The target is a single-stranded DNA-binding protein from Bacillaceae.

Target sequence: MINQVTLVGRLTKDPQMRYTADGKAVLNVTLAVNRQFKNQGGDYEADFVLCTMWKRAAENTAKYCNKGSVLGVVGRIQTRNYDNETGKKVYVTEVVAEQVKFLDGRPVQQQPFPAKPQTQTVPQEQRPAQQPQQRSSEVDQTLPVF

Starting minibinder: QSSREERLLRKARRIRRQFRNHMYQYAEENGLSDKELDRLLDEAAERFLKENLSAGSYYSDVDIFTKIQDKFEELLNQ

Predicted complex (target, then binder):
């Protein structure tokens, strides 16, 4: 059976890793993924995708990434539920990461997308690929990150 | 003018709703009821709007989401 998702997006906040009761590292993040098309008002909208990372992926993401970092995520969609305080089931859809690539490389360069930090000059620890961008989205090219 | 303000209000309401849909696990882990989550999200969105409605700046979806997220976390940690 086929269940695969591939996303490139930015972290909405600094990652905050935690450990489960049995000692497994887990990281829950939201990945902001820009749409490639404008809406009727002329704006590019974003999709906000809940991602869960386990073990080494969680540890590495928490160690090397910050708010605004660009990640590539390959994983699968998982649905789950829990009971809220009134006993009502709440259903959650998330991406469980199987591979995470750090595409931002902790840049401080003036690449076209982030207005401030974007690097092509810092060697990636685990990633060879880089991309340019500016921080503010007011540049002529209003394309998504990739 | 009021068109920019109306656009920001519309974006903020949409983004607040999306943010809410992502916070179920966070609410569970922190013992937040659905009512308390909604109250905190409404206050976070109101603080964002109060600070930004008259600024005349363009705000992307990501800017709005992250600013509301920051306000929400400030409220939790007060």
């Amino acid at each position: 059976m086929i269940n695969q998702v591939t996303l490139v997006g930015r972290l909405t906040k600094d990652p905050q890793m935690r450990y489960t009761a049995d000692g497994k590292a887990v990281l829950n993040v939201t990945l902001a993924v820009n749409r490639q098309f404008k809406n009727q008002g002329g704006d590019y909208e974003a999709d906000f995708v809940l991602c869960t990372m386990w073990k080494r992926a969680a540890e590495n993401t928490a160690k090397y990434c910050n708010k605004g970092s660009v990640l590539g995520v390959v994983g699968r969609i998982q649905t789950r539920n829990y009971d809220n305080e009134t006993g009502k089931k709440v259903y959650v859809t998330e991406v469980v990461a199987e591979q995470v690539k750090f595409l931002d490389g902790r840049p401080v360069q003036q690449q076209p997308f982030p207005a401030k930090p974007q690097t092509q000059t810092v060697p990636q620890e685990q990633r060879p690929a880089q991309q340019p961008q500016q921080r503010s989205s007011e540049v002529d090219q209003t394309l998504p990150v990739f | 003018q009021s068109s920019r303000e109306e656009r920001l209000l519309r974006k903020a309401r949409r983004i607040r709703r999306q943010f809410r849909n992502h916070m179920y696990q966070y609410a569970e882990e922190n013992g937040l009821s659905d009512k308390e989550l909604d109250r905190l999200l409404d206050e976070a969105a109101e603080r964002f709007l109060k600070e930004n409605l008259s600024a005349g700046s363009y705000y992307s979806d990501v800017d709005i989401f992250t600013k509301i997220q920051d306000k929400f976390e400030e409220l939790l940690n007060q």

Every structure and binding outcome here is a computed prediction, not a measurement.

## Variant 1: E73→N

Does the binder mutation E73→N improve the fit to the target? No, predicted binding is about the same. On helix 3, E73 forms a salt bridge with target K13, which neutral asparagine only grazes, so that bridge seems dispensable. The starting design remains the parent, the best so far, which only an improvement replaces.

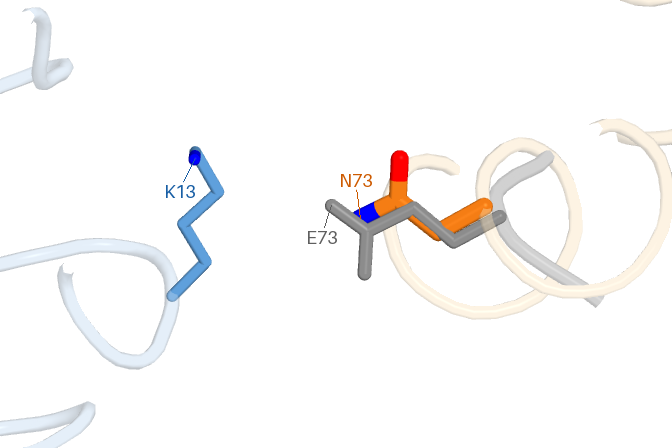
E73→N beside target K13, with the old side chain in gray, the new one in orange and the target residue in blue. Dashes in these pictures mark polar contacts in a single prediction; the discussion ignores those that don't recur across predictions.

## Variant 2: K11→E

Is K11→E an improvement over the parent? No, it's a predicted step backward. K11, on helix 1, pairs with target D43. Glutamate gives up that salt bridge and puts a negative charge near target E45, and the binder shifts. This acidic patch probably repels another acid.

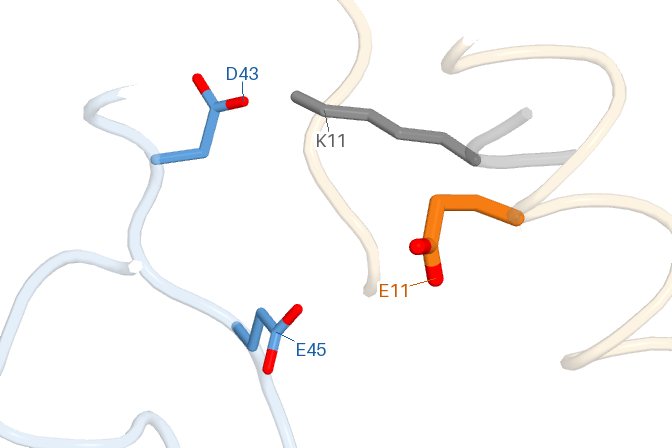
K11→E with target D43 and E45.

## Variant 3: E28→R and E73→P

Better, worse or a tie for E28→R with E73→P? Better, in the prediction, and both mutations carry forward. On helix 1, E28 rests against target Y82, which arginine only brushes, while P73 drops the bridge to target K13. The binder resettles, bringing its Q25 against target R18 and N28 and its D34 against target N84. That may explain the gain, though neither mutation can be credited alone.

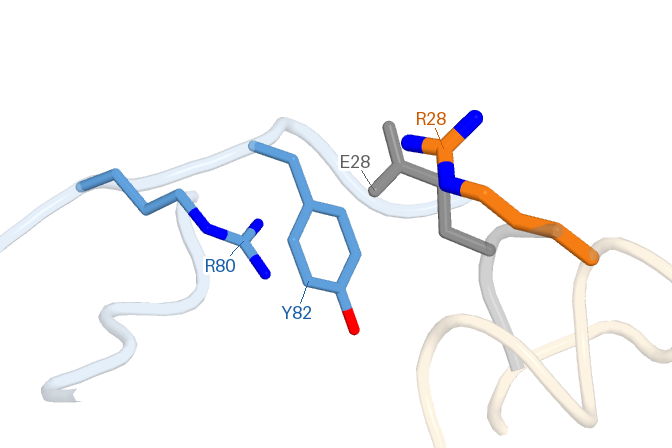
E28→R with target R80 and Y82.

## Variant 4: Q18→A

Does Q18→A make the interface more complementary? No, predicted binding worsens sharply. Q18, on helix 1, only skims target F48. Alanine makes no lasting contact, and binder Q25 loses touch with target R18. These small changes don't explain so large a drop.

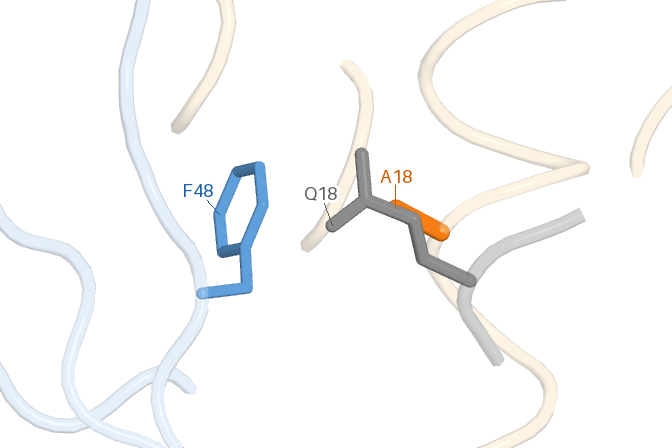
Q18→A with target F48.

## Variant 5: Y26→K

Does Y26→K beat the parent? No, it's predicted to be a big step backward. Y26, on helix 1, lightly touches target K13, and with lysine there the binder can't be placed with confidence. Repulsion between the two lysines is a plausible cause.

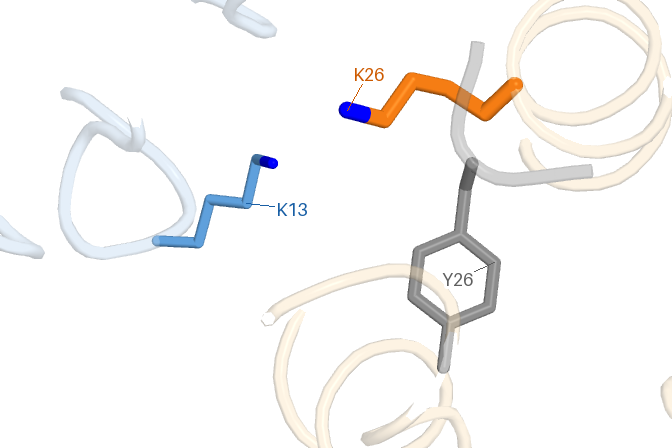
Y26→K with target K13.

## Variant 6: Q69→E

Is Q69→E better, worse or a tie? Far worse, as modelled. From helix 3, Q69 hydrogen-bonds to target T12 and lies against K13, whereas the variant has no reliable bound position. Glutamate might look attractive beside a lysine, but its side chain can't donate a hydrogen bond, which may be what this spot needs.

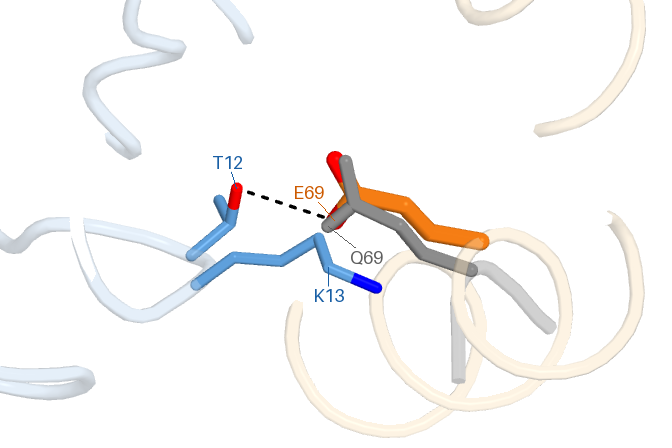
Q69→E with target T12 and K13.

## Variant 7: D34→V

Does D34→V improve the fit? No, computed binding is much worse. On helix 2, D34 touches and hydrogen-bonds to target N84. Valine keeps only a backbone hydrogen bond to target E85, and as the binder shifts, its Q25 leaves target R18 and N28. In this parent, those losses seem to outweigh removing a negative charge beside E85.

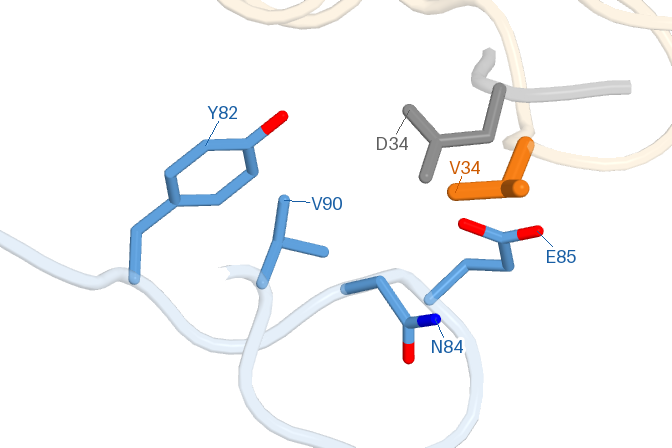
D34→V with target Y82, N84, E85 and V90.

## Variant 8: V62→A and T66→M

Is V62→A with T66→M an advance on the parent? No, it's a large predicted setback. On the parent's helix 3, V62 sits against target A32, and T66 against target T12 and K67. The variant finds no convincing placement. Lost packing or crowding by methionine could be responsible, but this pair can't separate them.

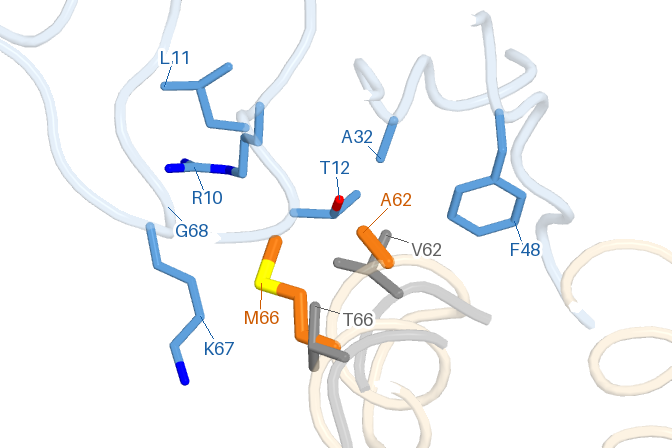
V62→A and T66→M with target residues including T12, A32, F48 and K67.

## Variant 9: Y24→V

Where does Y24→V land: better, worse or tied? Worse, by prediction. Y24, on helix 1, lies against target Y82 and V92. Valine keeps Y82 and adds a backbone hydrogen bond to it, but loses V92, and the shifted binder sheds contacts at its Q25 and D34. Valine is probably too short to replace the ring.

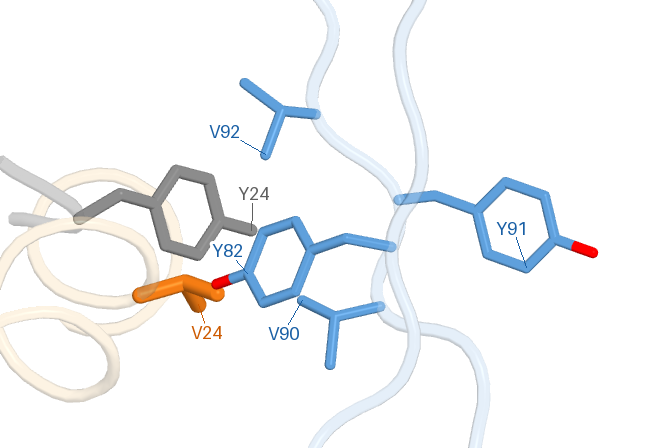
Y24→V with target Y82, V90, Y91 and V92.

## Variant 10: E29→I

Does E29→I improve complementarity? No, modelled binding worsens. E29, on helix 1, forms a salt bridge with target R18, while isoleucine finds no steady partner and the binder moves. A hydrophobic side chain likely has little to offer the positive charge nearby.

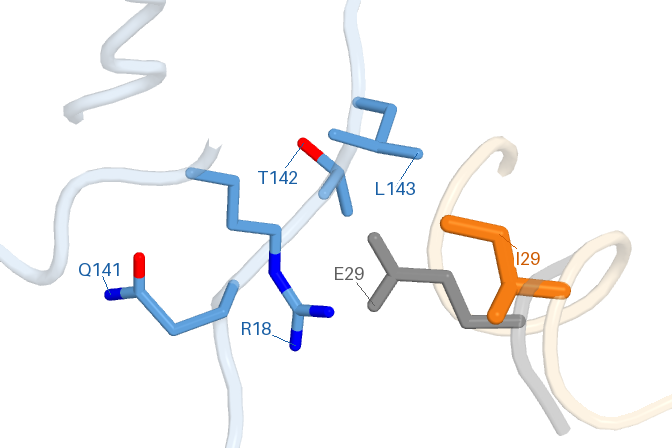
E29→I with target R18, Q141, T142 and L143.

## Variant 11: R7→V

Is R7→V an improvement on the parent? No, it's predicted to be on par. R7, early in helix 1, forms a salt bridge with target D43, which valine scarcely reaches. Binder K11 also pairs with D43, perhaps making the arginine redundant.

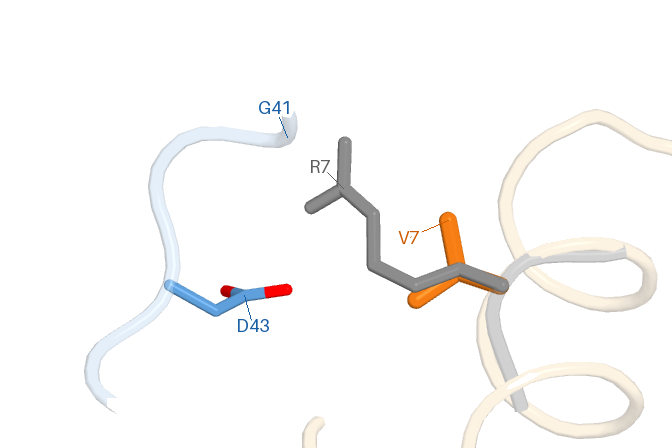
R7→V with target G41 and D43.

## Variant 12: Y24→H

Better, worse or a tie for Y24→H? The prediction says worse. Histidine touches target Y82 and V92 just as tyrosine does, though binder Q25 slips off target N28. The contacts explain little, but the smaller, more polar ring may cover this hydrophobic patch less well.

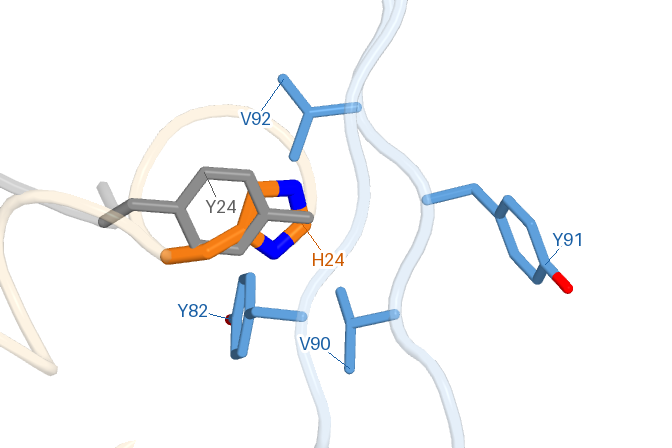
Y24→H with target Y82, V90, Y91 and V92.

## Variant 13: N30→Y

Does N30→Y improve the fit? Yes, predicted binding improves, making this the new parent. Neither side chain at this helix 1 position holds a target contact, so the effect looks indirect. The binder shifts: its Q18 settles onto target F48, and its Q25 meets target L50 and hydrogen-bonds to the backbone of target N28. Binder E29 switches its salt bridge from target R18 to K13, and binder D34 loses its hydrogen bond to target N84.

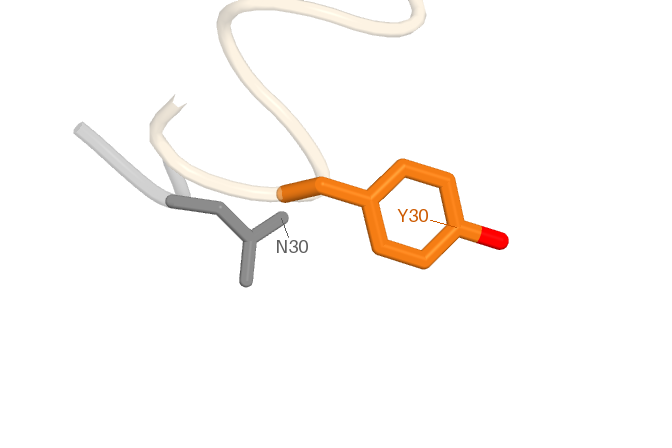
N30→Y, with no target residue close enough to draw.

## Variant 14: Q18→A and E29→Q

Does Q18→A with E29→Q outdo the parent? No, it's expected to bind far more weakly. Alanine loses target F48, and glutamine trades the salt bridge with target K13 for a glancing touch on P144. The binder moves, pulling its Q25 off target N28 and L50. Both positions suffer when mutated singly in the earlier parent, so either could contribute.

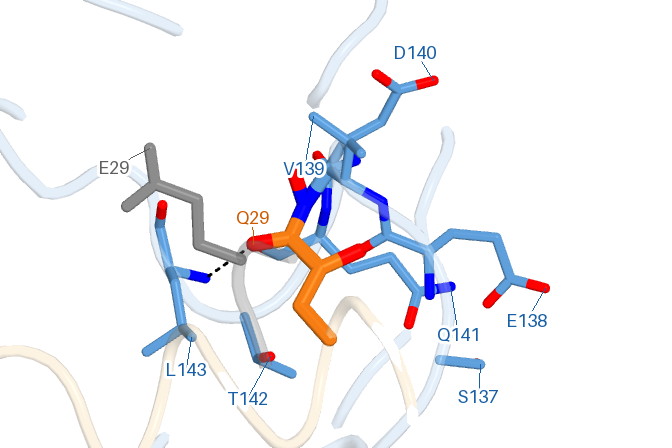
E29→Q near target residues S137 to L143, with the old binder laid onto the new pose.

## Variant 15: F65→W

Is F65→W better, worse or a tie? Much worse, as computed. On helix 3, both rings contact target T12, T30 and F48. With tryptophan, though, the binder shifts, so its Q18 loses target F48 and its Y24 stops packing against target R80 and Y82. Despite some new contacts, the larger ring seems to push helix 1 out of place.

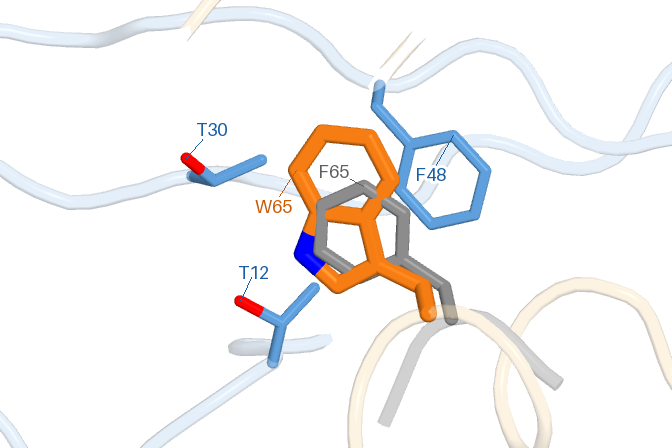
F65→W with target T12, T30 and F48.

## Variant 16: D34→V

Does D34→V improve complementarity in the current parent? Yes, predicted binding improves, and the mutation is kept. Here D34 hydrogen-bonds to target Y82 and sits near the like charge of E85. Valine removes that charge and rests against the Y82 ring. Binder N21 gains contact with target V92, and binder Y26 hydrogen-bonds to target T30.

The same mutation does badly in variant 7. The shift that comes with N30→Y has probably changed what suits this position.

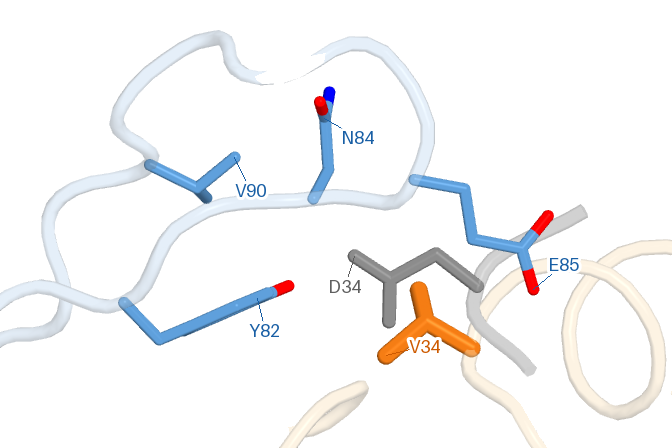
D34→V with target Y82, N84, E85 and V90.

## Variant 17: F65→W

Is F65→W an improvement now that the parent carries V34? No, it's again a big predicted step backward. Tryptophan keeps phenylalanine's target partners, but the binder moves. Its N21 loses target V92 and a hydrogen bond to the T93 backbone, and its Y24 comes off target Y82. Excess bulk remains the likely problem.

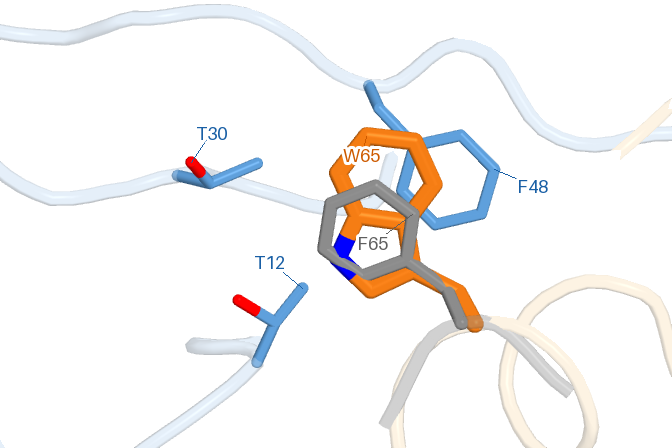
F65→W with target T12, T30 and F48.

## Variant 18: F65→W and T66→M

Better, worse or a tie when F65→W comes with T66→M? Far worse, in the model. Methionine keeps threonine's contacts with target T12 and K67, but tryptophan loses target T30, and binder N21 and Q25 shed contacts as the pose changes. F65→W is already damaging alone, so methionine's share is unclear.

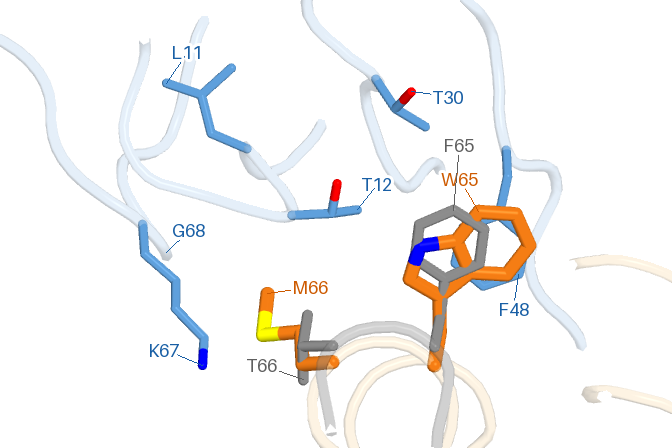
F65→W and T66→M with target residues including T12, T30, F48 and K67.

## Variant 19: V62→A

Does V62→A improve the fit? No, predicted binding is essentially unchanged. V62 nestles against target A32 and F48, which alanine only brushes, so that packing appears optional. This casts suspicion on T66→M in variant 8, although the parents differ.

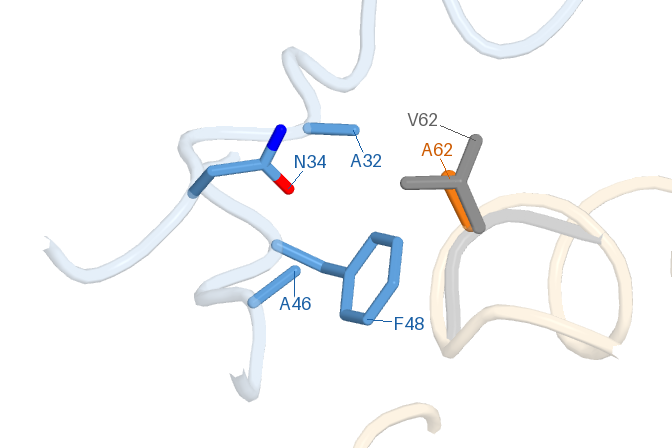
V62→A with target A32, N34, A46 and F48.

## What this target wants

The best design is variant 16, which carries E28→R, N30→Y, D34→V and E73→P and is predicted to bind far better than the start.

Final sequence: QSSREERLLRKARRIRRQFRNHMYQYAREYGLSVKELDRLLDEAAERFLKENLSAGSYYSDVDIFTKIQDKFPELLNQ

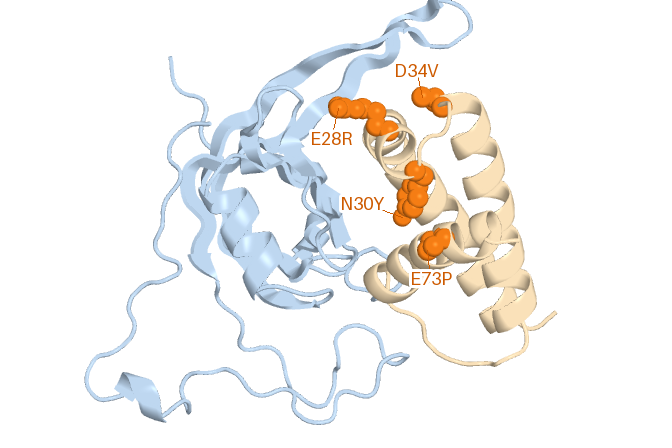
The final complex, with the target in pale blue, the binder in pale orange and the side chains that differ from the start as orange spheres.

The predictions favor a binder that covers the target's strand surface around F48, T30 and L50, here using I15, Q18, H22, Q25, D61 and F65. They prefer phenylalanine to tryptophan at binder position 65, and glutamine to alanine at 18. Nearby, they favor neutral hydrogen bonders, with Y26 facing target T30 and Q69 facing target T12.

Target Y82 is best served by a full tyrosine ring at binder position 24 and, once Y30 is present, valine at 34. Charges should complement their neighbors: lysine at 11 for target D43, and glutamate at 29 for target K13 or R18. Binder positions 7, 62 and 73 tolerate the replacements tried.

The predictions argue against acids at 11 or 69, lysine at 26, smaller side chains at 18 or 24, losing the charge at 29 and extra bulk at 65, with methionine at 66 a suspect. They also favor retesting a mutation after the binder shifts, since its effect can reverse.